The target was a BolA family transcriptional regulator from unclassified Pelagibacteraceae, possibly a single domain of the protein. The site consisted mainly of helical surface and an adjoining loop, and the binder was a 121-residue nanobody.

Target sequence: MDINQLSKKIENKLLNDTSIKNVKIIDNTYKHLKHNSHQKGKYHIKLEIKSEILKKTNRIQSNKVIYKILSEELKTDIHSLQISFI

Starting nanobody: QVQLVESGGGLVQAGGSLRLSCAASGFTFSTYAMHWYRQAPGKEREWVAAIGGISLLTHYADSVKGRFTISRDNAKNTVYLQMNSLKPEDTAVYYCNVDIRSVGGPSPEYWGQGTQVTVSA

In silico complex, binder last:
Amino acid sequence: MDINQLSKKIENKLLNDTSIKNVKIIDNTYKHLKHNSHQKGKYHIKLEIKSEILKKTNRIQSNKVIYKILSEELKTDIHSLQISFI
Amino acid sequence: QVQLVESGGGLVQAGGSLRLSCAASGFTFSTYAMHWYRQAPGKEREWVAAIGGISLLTHYADSVKGRFTISRDNAKNTVYLQMNSLKPEDTAVYYCNVDIRSVGGPSPEYWGQGTQVTVSA
Repeated sequence: MDINQLSKKIENKLLNDTSIKNVKIIDNTYKHLKHNSHQKGKYHIKLEIKSEILKKTNRIQSNKVIYKILSEELKTDIHSLQISFI
Repeated sequence: QVQLVESGGGLVQAGGSLRLSCAASGFTFSTYAMHWYRQAPGKEREWVAAIGGISLLTHYADSVKGRFTISRDNAKNTVYLQMNSLKPEDTAVYYCNVDIRSVGGPSPEYWGQGTQVTVSA
């Protein structure tokens, strides 16, 4: 799955769950090409998520919500996931 | 084809309770947020409650917080609205709703036919 296909899938899944107003997806894979943790065909992704409810929630619980929504993609396409709530 | 069918409405005395159901078909129910709306005679349709698909997070309008509870059963493709401490002001037709959003494509919304709730003084 290329990065454009993955980004659309992530955005659709997040927007069709509740409370998320906007998502920005940032591909940071280029920053990790020299590290031992880099896996071929997997991406290093940062999400900037606009959600008043998740922003007010405990950060550990808010991250768990996002990880639950994206559990399949984390197994197959995402090597690392960084999340910011805005 | 997406279908939403509400049931469970009726006549109840103030202070009473009702449980509404919305049976859903024609889409992957478990991944989409579901909503309840209501419309009183002569008023605009107003949002009541929402529940997330995967997240299961719940949200309520201020007018119903603490009295209404939204829930879902993904095995039955059904969303519920438990309405307690009912007031005459809750009298309305209650509608089930889903928005199916697609980035770069159509984002249709679907509505049920509604179920009447009447709360007598």

Residues were numbered sequentially along each chain, not by an antibody scheme. All structures were computer models, and all effects on binding were predicted from them rather than measured.

At the start, all three of the nanobody's complementarity-determining regions (CDRs) converged on the target segment from Asn16 to Ser19. CDR2 also reached target Ile53, Lys68 and Ile69, while CDR3 extended to target Glu11 and Asn12.

## Round 1: I54Y + R101N

Binder Ile54 in CDR2 lay against target Lys68 and Ile69, with backbone hydrogen bonds to Asp17 and Lys68. In CDR3, the Arg101 backbone bonded to target Asn16. Predicted affinity fell relative to the starting design, which was kept. The variant could not be placed reliably, so its contacts offered no explanation.

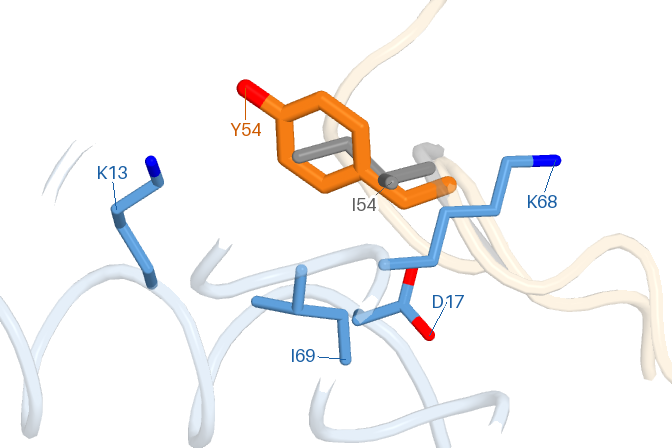
I54Y is shown near target Asp17, Lys68 and Ile69, with the old side chain gray, the new one orange and target residues blue. Throughout, dashed lines are the polar contacts of just the one model drawn; some don't hold up in repeat predictions, and the text doesn't count them.

## Round 2: T31S + S55Y + L56M

Binder Ser55 hydrogen-bonded to target Asp17 through both backbone and side chain. Binder Thr31 only grazed target Asn16 and Asp17, as binder Leu56 did target Lys68. The variant was a poorer predicted binder. Its orientation was uncertain, but tyrosine may have been too long to reproduce serine's close bond to the carboxylate.

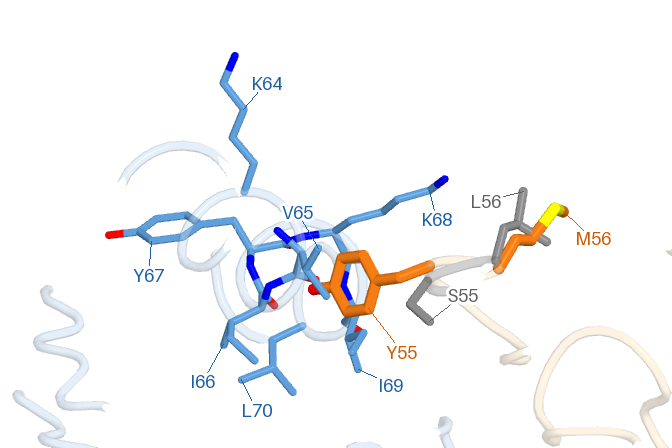
S55Y + L56M are overlaid on the earlier pose, beside target Lys64 through Leu70.

## Round 3: I54M + S55E + D99V

Binder Ile54 and Ser55 both bonded to target Asp17, whereas Asp99 in CDR3 scarcely reached target Asn16. Computed binding went down. No dependable arrangement emerged. Repulsion between the new glutamate and target Asp17 was plausible, although that mutation was not tested alone.

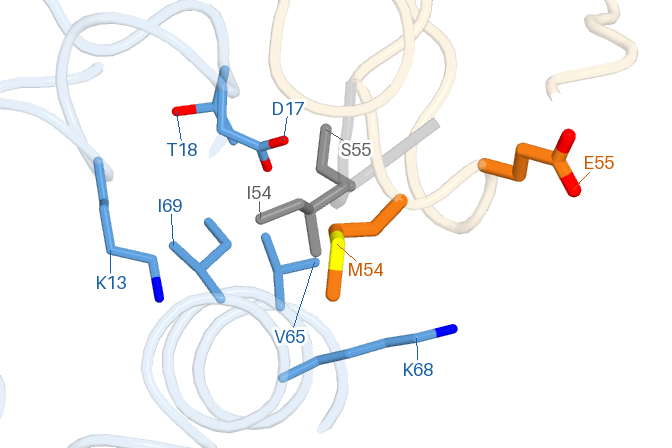
I54M + S55E appear with target Asp17, Lys68 and Ile69.

## Round 4: D99N + R101P

Both CDR3 residues faced target Asn16, Asp99 marginally and Arg101 through a backbone hydrogen bond. The modelled interaction got weaker. The new contacts were unresolved, but proline restricts the backbone and lacks an amide hydrogen, so it may have disturbed this loop.

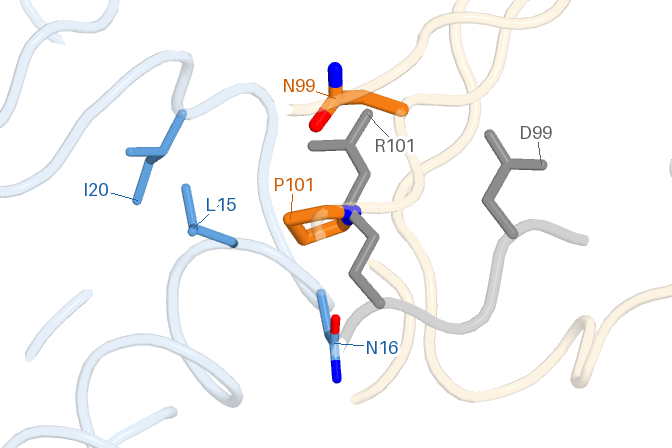
D99N + R101P are drawn beside target Leu15, Asn16 and Ile20.

## Round 5: Y32N + G52L + S102R

Tyr32 in CDR1 rested against target Asn16. Binder Gly52 skimmed target Asp17 and Thr18, and binder Ser102 skimmed target Asn12. Predicted affinity fell. Without a trustworthy model of the complex, the lost aromatic surface and the added bulk were equally possible causes.

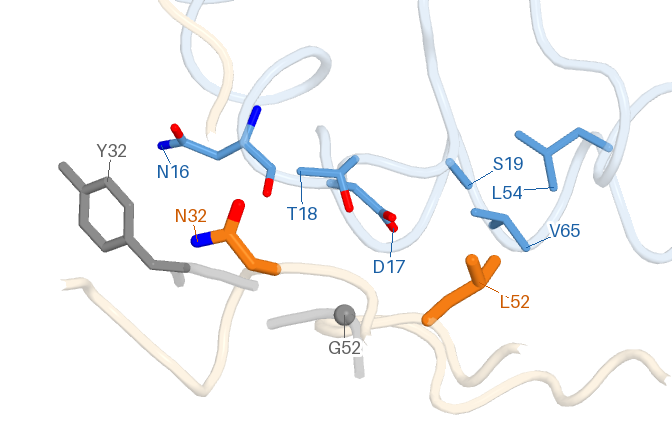
Y32N + G52L are shown with target Asn16 through Ser19.

## Round 6: T31Q + G53K

Binder Thr31 lay at the fringe of target Asn16 and Asp17, and the backbone of binder Gly53 bonded to that aspartate. Computed binding went down, leaving the starting design as the running best. The variant had no well-defined placement. Lysine might seem to suit a nearby acid, but the turn may have needed glycine's small size or flexibility.

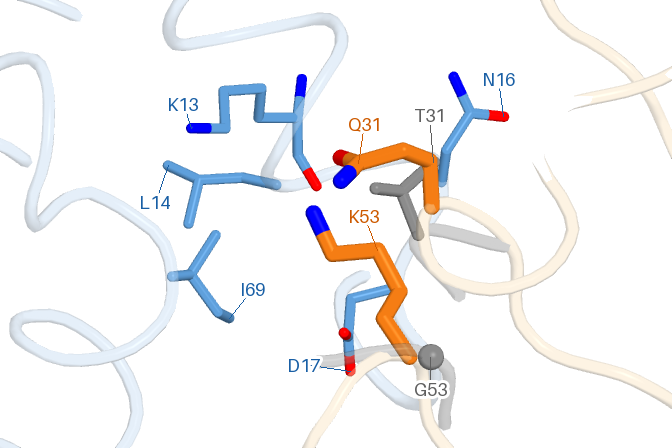
T31Q + G53K are superimposed on the earlier pose, near target Lys13, Asn16 and Asp17.

## Round 7: A33L + L57F + V103I

Binder Ala33 shared a main-chain hydrogen bond with target Asn16 and contacted Asp17 and Thr18. Binder Leu57 only brushed target Thr18, Ser19, Leu54 and Val65. Binder Val103 lay against target Glu11 and Asn12, its backbone bonding to the latter. Predicted affinity rose sharply, and the variant became the running best.

The new Phe57 nestled against target Ile53, Leu54, Thr57 and Val65. Binder Leu33 kept the main-chain bond and the contact with target Thr18, while binder Ile103 added target Lys8 but lost the bond to Asn12. Elsewhere, binder Arg101 gained a bond to the target Ile20 backbone, and binder Ile54 lost its bond to target Lys68. Fuller coverage of a largely nonpolar patch by the phenyl ring probably helped, though the credit belonged to the three mutations jointly.

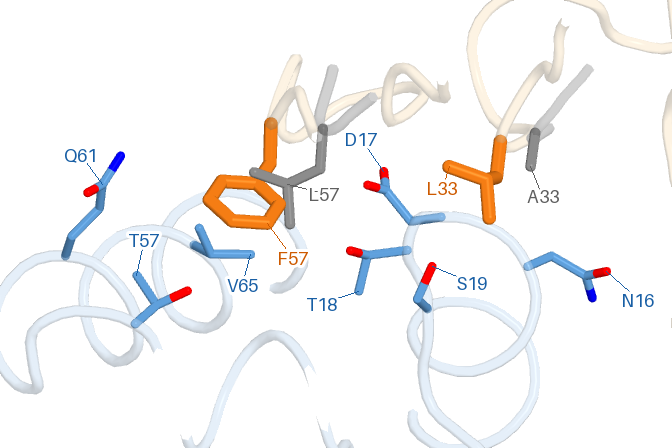
A33L + L57F appear with target Asn16, Thr18, Thr57 and Val65.

## Round 8: T31S + I54M

Binder Thr31 remained peripheral to target Asn16 and Asp17, while binder Ile54 leaned on target Lys68 and Ile69. The result was a far poorer predicted binder than the running best. Its placement was unreliable. Both mutations had appeared in earlier losing combinations, and flexible methionine may have fitted the helix less well than branched isoleucine.

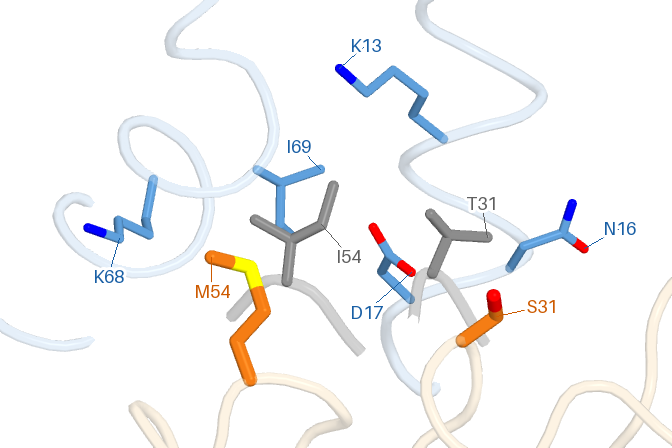
T31S + I54M are drawn near target Asn16, Asp17, Lys68 and Ile69.

## Round 9: D99K + I100M

Asp99 and Ile100 in CDR3 each made only glancing contact with target Asn16. The modelled interaction got stronger, and both mutations were carried forward. The new side chains were just as peripheral, and binder Arg101 lost a hydrogen bond to the target Leu15 backbone, so the contacts did not explain the gain.

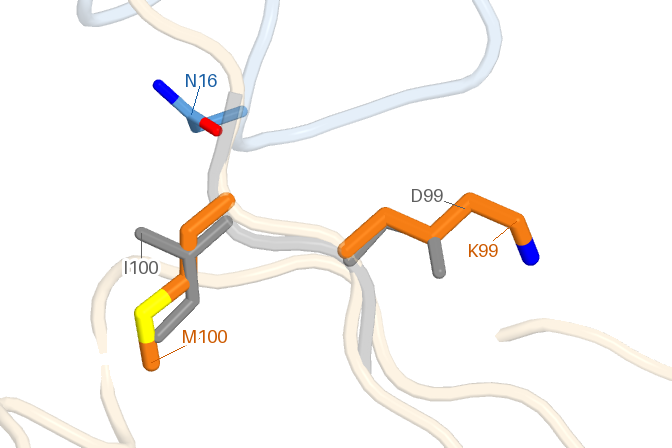
D99K + I100M are shown beside target Asn16.

## Round 10: L33A + F57L + I103V

These mutations restored three starting residues. In the running best, binder Leu33 contacted target Thr18 and Ser19, binder Phe57 covered the nonpolar patch, and binder Ile103 met target Lys8 and Glu11. Computed binding went down steeply.

Binder Ala33 retained only its main-chain bond, and Leu57 hardly reached the patch. Binder Val103 lost target Lys8, and binder His59 lost a bond to target Ser19. Backbone bonds to target Asn12 and Lys68 returned but apparently could not offset the reduced packing, consistent with round 7.

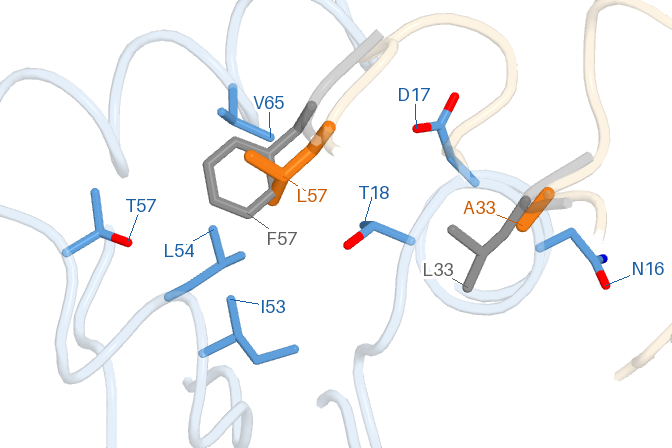
L33A + F57L appear with target Thr18, Ile53, Leu54 and Val65.

## Round 11: L33Q + G53L + R101N

Binder Leu33 and Gly53 made main-chain bonds with target Asn16 and Asp17, respectively. Binder Arg101 lay along target Leu15 and bonded to Asn16 and the backbones of Ile20 and Lys21. Predicted affinity fell substantially. No clear binding geometry was found. Asparagine was probably too short to match arginine's reach, and leucine may have crowded the CDR2 turn.

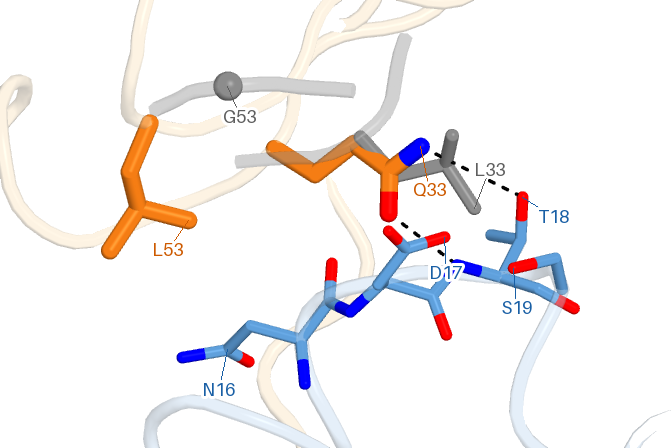
L33Q + G53L are drawn against target Asn16 through Ser19.

## Round 12: Y32N + S55R + H59Q

Binder Tyr32 contacted target Asn16, and binder Ser55 bonded to target Asp17 and Lys68 while touching Ile69. Binder His59 bonded to target Ser19 and rested on Ile53. The modelled interaction got much weaker. The complex was poorly defined, though arginine seemed unlikely to fit where a small serine had been enclosed.

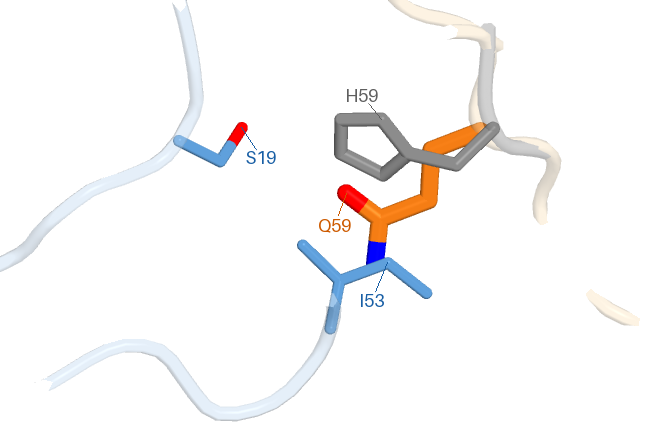
H59Q is overlaid on the earlier pose, next to target Ser19 and Ile53.

## Round 13: G52A + S55A + F57R

Binder Gly52 grazed target Asp17, binder Ser55 bonded to it, and binder Phe57 occupied the nonpolar patch. This combination gave a far poorer predicted binder. Its contacts could not be assigned. Alanine removed the serine hydroxyl and arginine brought charge to a hydrophobic surface, either of which could have been costly.

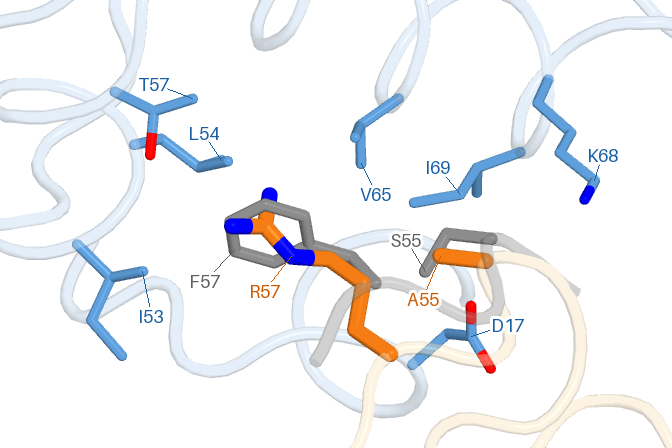
S55A + F57R are shown with target Asp17, Ile53, Leu54 and Val65.

## Round 14: Y32Q + L33Q + S55M

Tyr32 and Leu33 in CDR1 together covered target Asn16, Thr18 and Ser19, while binder Ser55 engaged target Asp17. Computed binding went down markedly. No orientation was convincing. The glutamines may have packed less well, and methionine, like every other replacement for Ser55, lacked a hydroxyl close to the backbone.

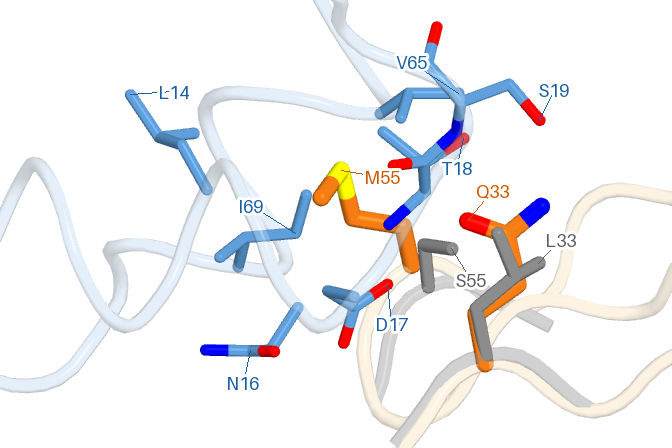
L33Q + S55M are superimposed on the earlier pose, near target Asp17, Thr18 and Ile69.

## Round 15: G53N + F57W

Binder Gly53 held target Asp17 through its backbone, and binder Phe57 sat against target Ile53, Leu54, Thr57 and Val65. A large fall in predicted affinity followed. The variant's position was uncertain. Tryptophan may have been too large, but every variant lacking Gly53 had fared badly, so the ring could not be blamed separately.

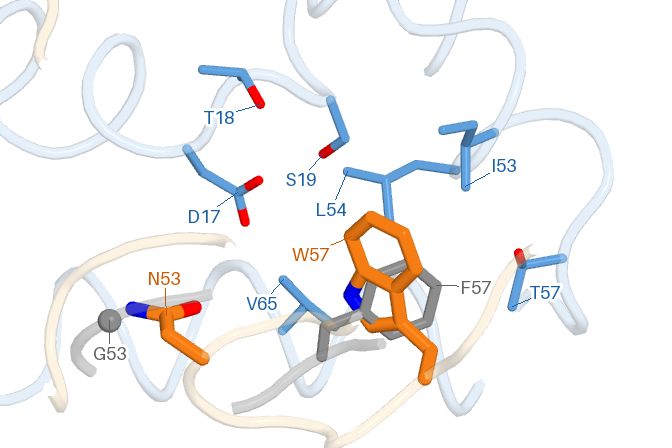
G53N + F57W appear beside target Asp17, Ile53, Leu54 and Val65.

## Round 16: Y32F + F57S + I103V

Binder Tyr32 met target Asn16, binder Phe57 filled the nonpolar patch, and binder Ile103 reached target Lys8 and Glu11. The modelled interaction got far weaker.

Binder Phe32 preserved the contact with target Asn16, but binder Ser57 merely brushed target Val65, and binder Val103 kept only target Glu11. Binder His59 again lost its bond to target Ser19. As in round 10, reduced packing by the smaller side chains was the likely cause.

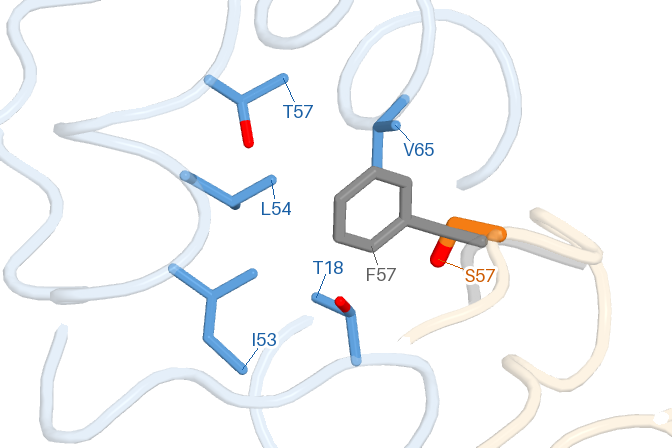
F57S is drawn with target Ile53, Leu54, Thr57 and Val65.

## The final design and the target's preferences

The best design came from round 9. It carried A33L + L57F + D99K + I100M + V103I and was a far better predicted binder than the start, with a confidently modelled interface.

Final nanobody: QVQLVESGGGLVQAGGSLRLSCAASGFTFSTYLMHWYRQAPGKEREWVAAIGGISLFTHYADSVKGRFTISRDNAKNTVYLQMNSLKPEDTAVYYCNVKMRSIGGPSPEYWGQGTQVTVSA

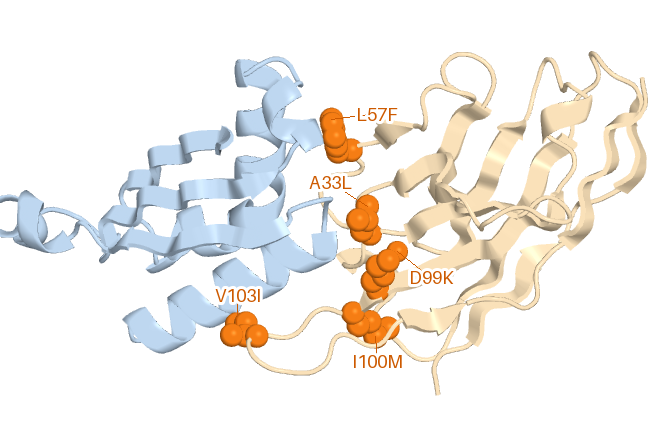
The whole final complex is shown with the target pale blue, the binder pale orange and side chains that differ from the start as orange spheres.

The predictions favored a binder that hydrogen-bonded to target Asn16 and Asp17 and surrounded that polar center with close packing. On the binder, this meant phenylalanine at 57 for the nonpolar patch, leucine at 33 over the target loop and isoleucine at 103 against the helix, a set whose benefit was seen as a group. Lys99 and Met100 were favored as a pair, for no evident structural reason.

The binder residues retained from the start supplied the rest: an aromatic ring at 32, glycine at 53, branched isoleucine at 54, a small hydroxyl at 55, histidine at 59 and a long arginine at 101 that reached the target backbone. The predictions disfavored combinations that added bulk or charge beside target Asp17, replaced binder Arg101, or put a small or charged residue at binder position 57. These cautions remained inferences, because no mutation was tried alone and most losing variants had no reliable structure.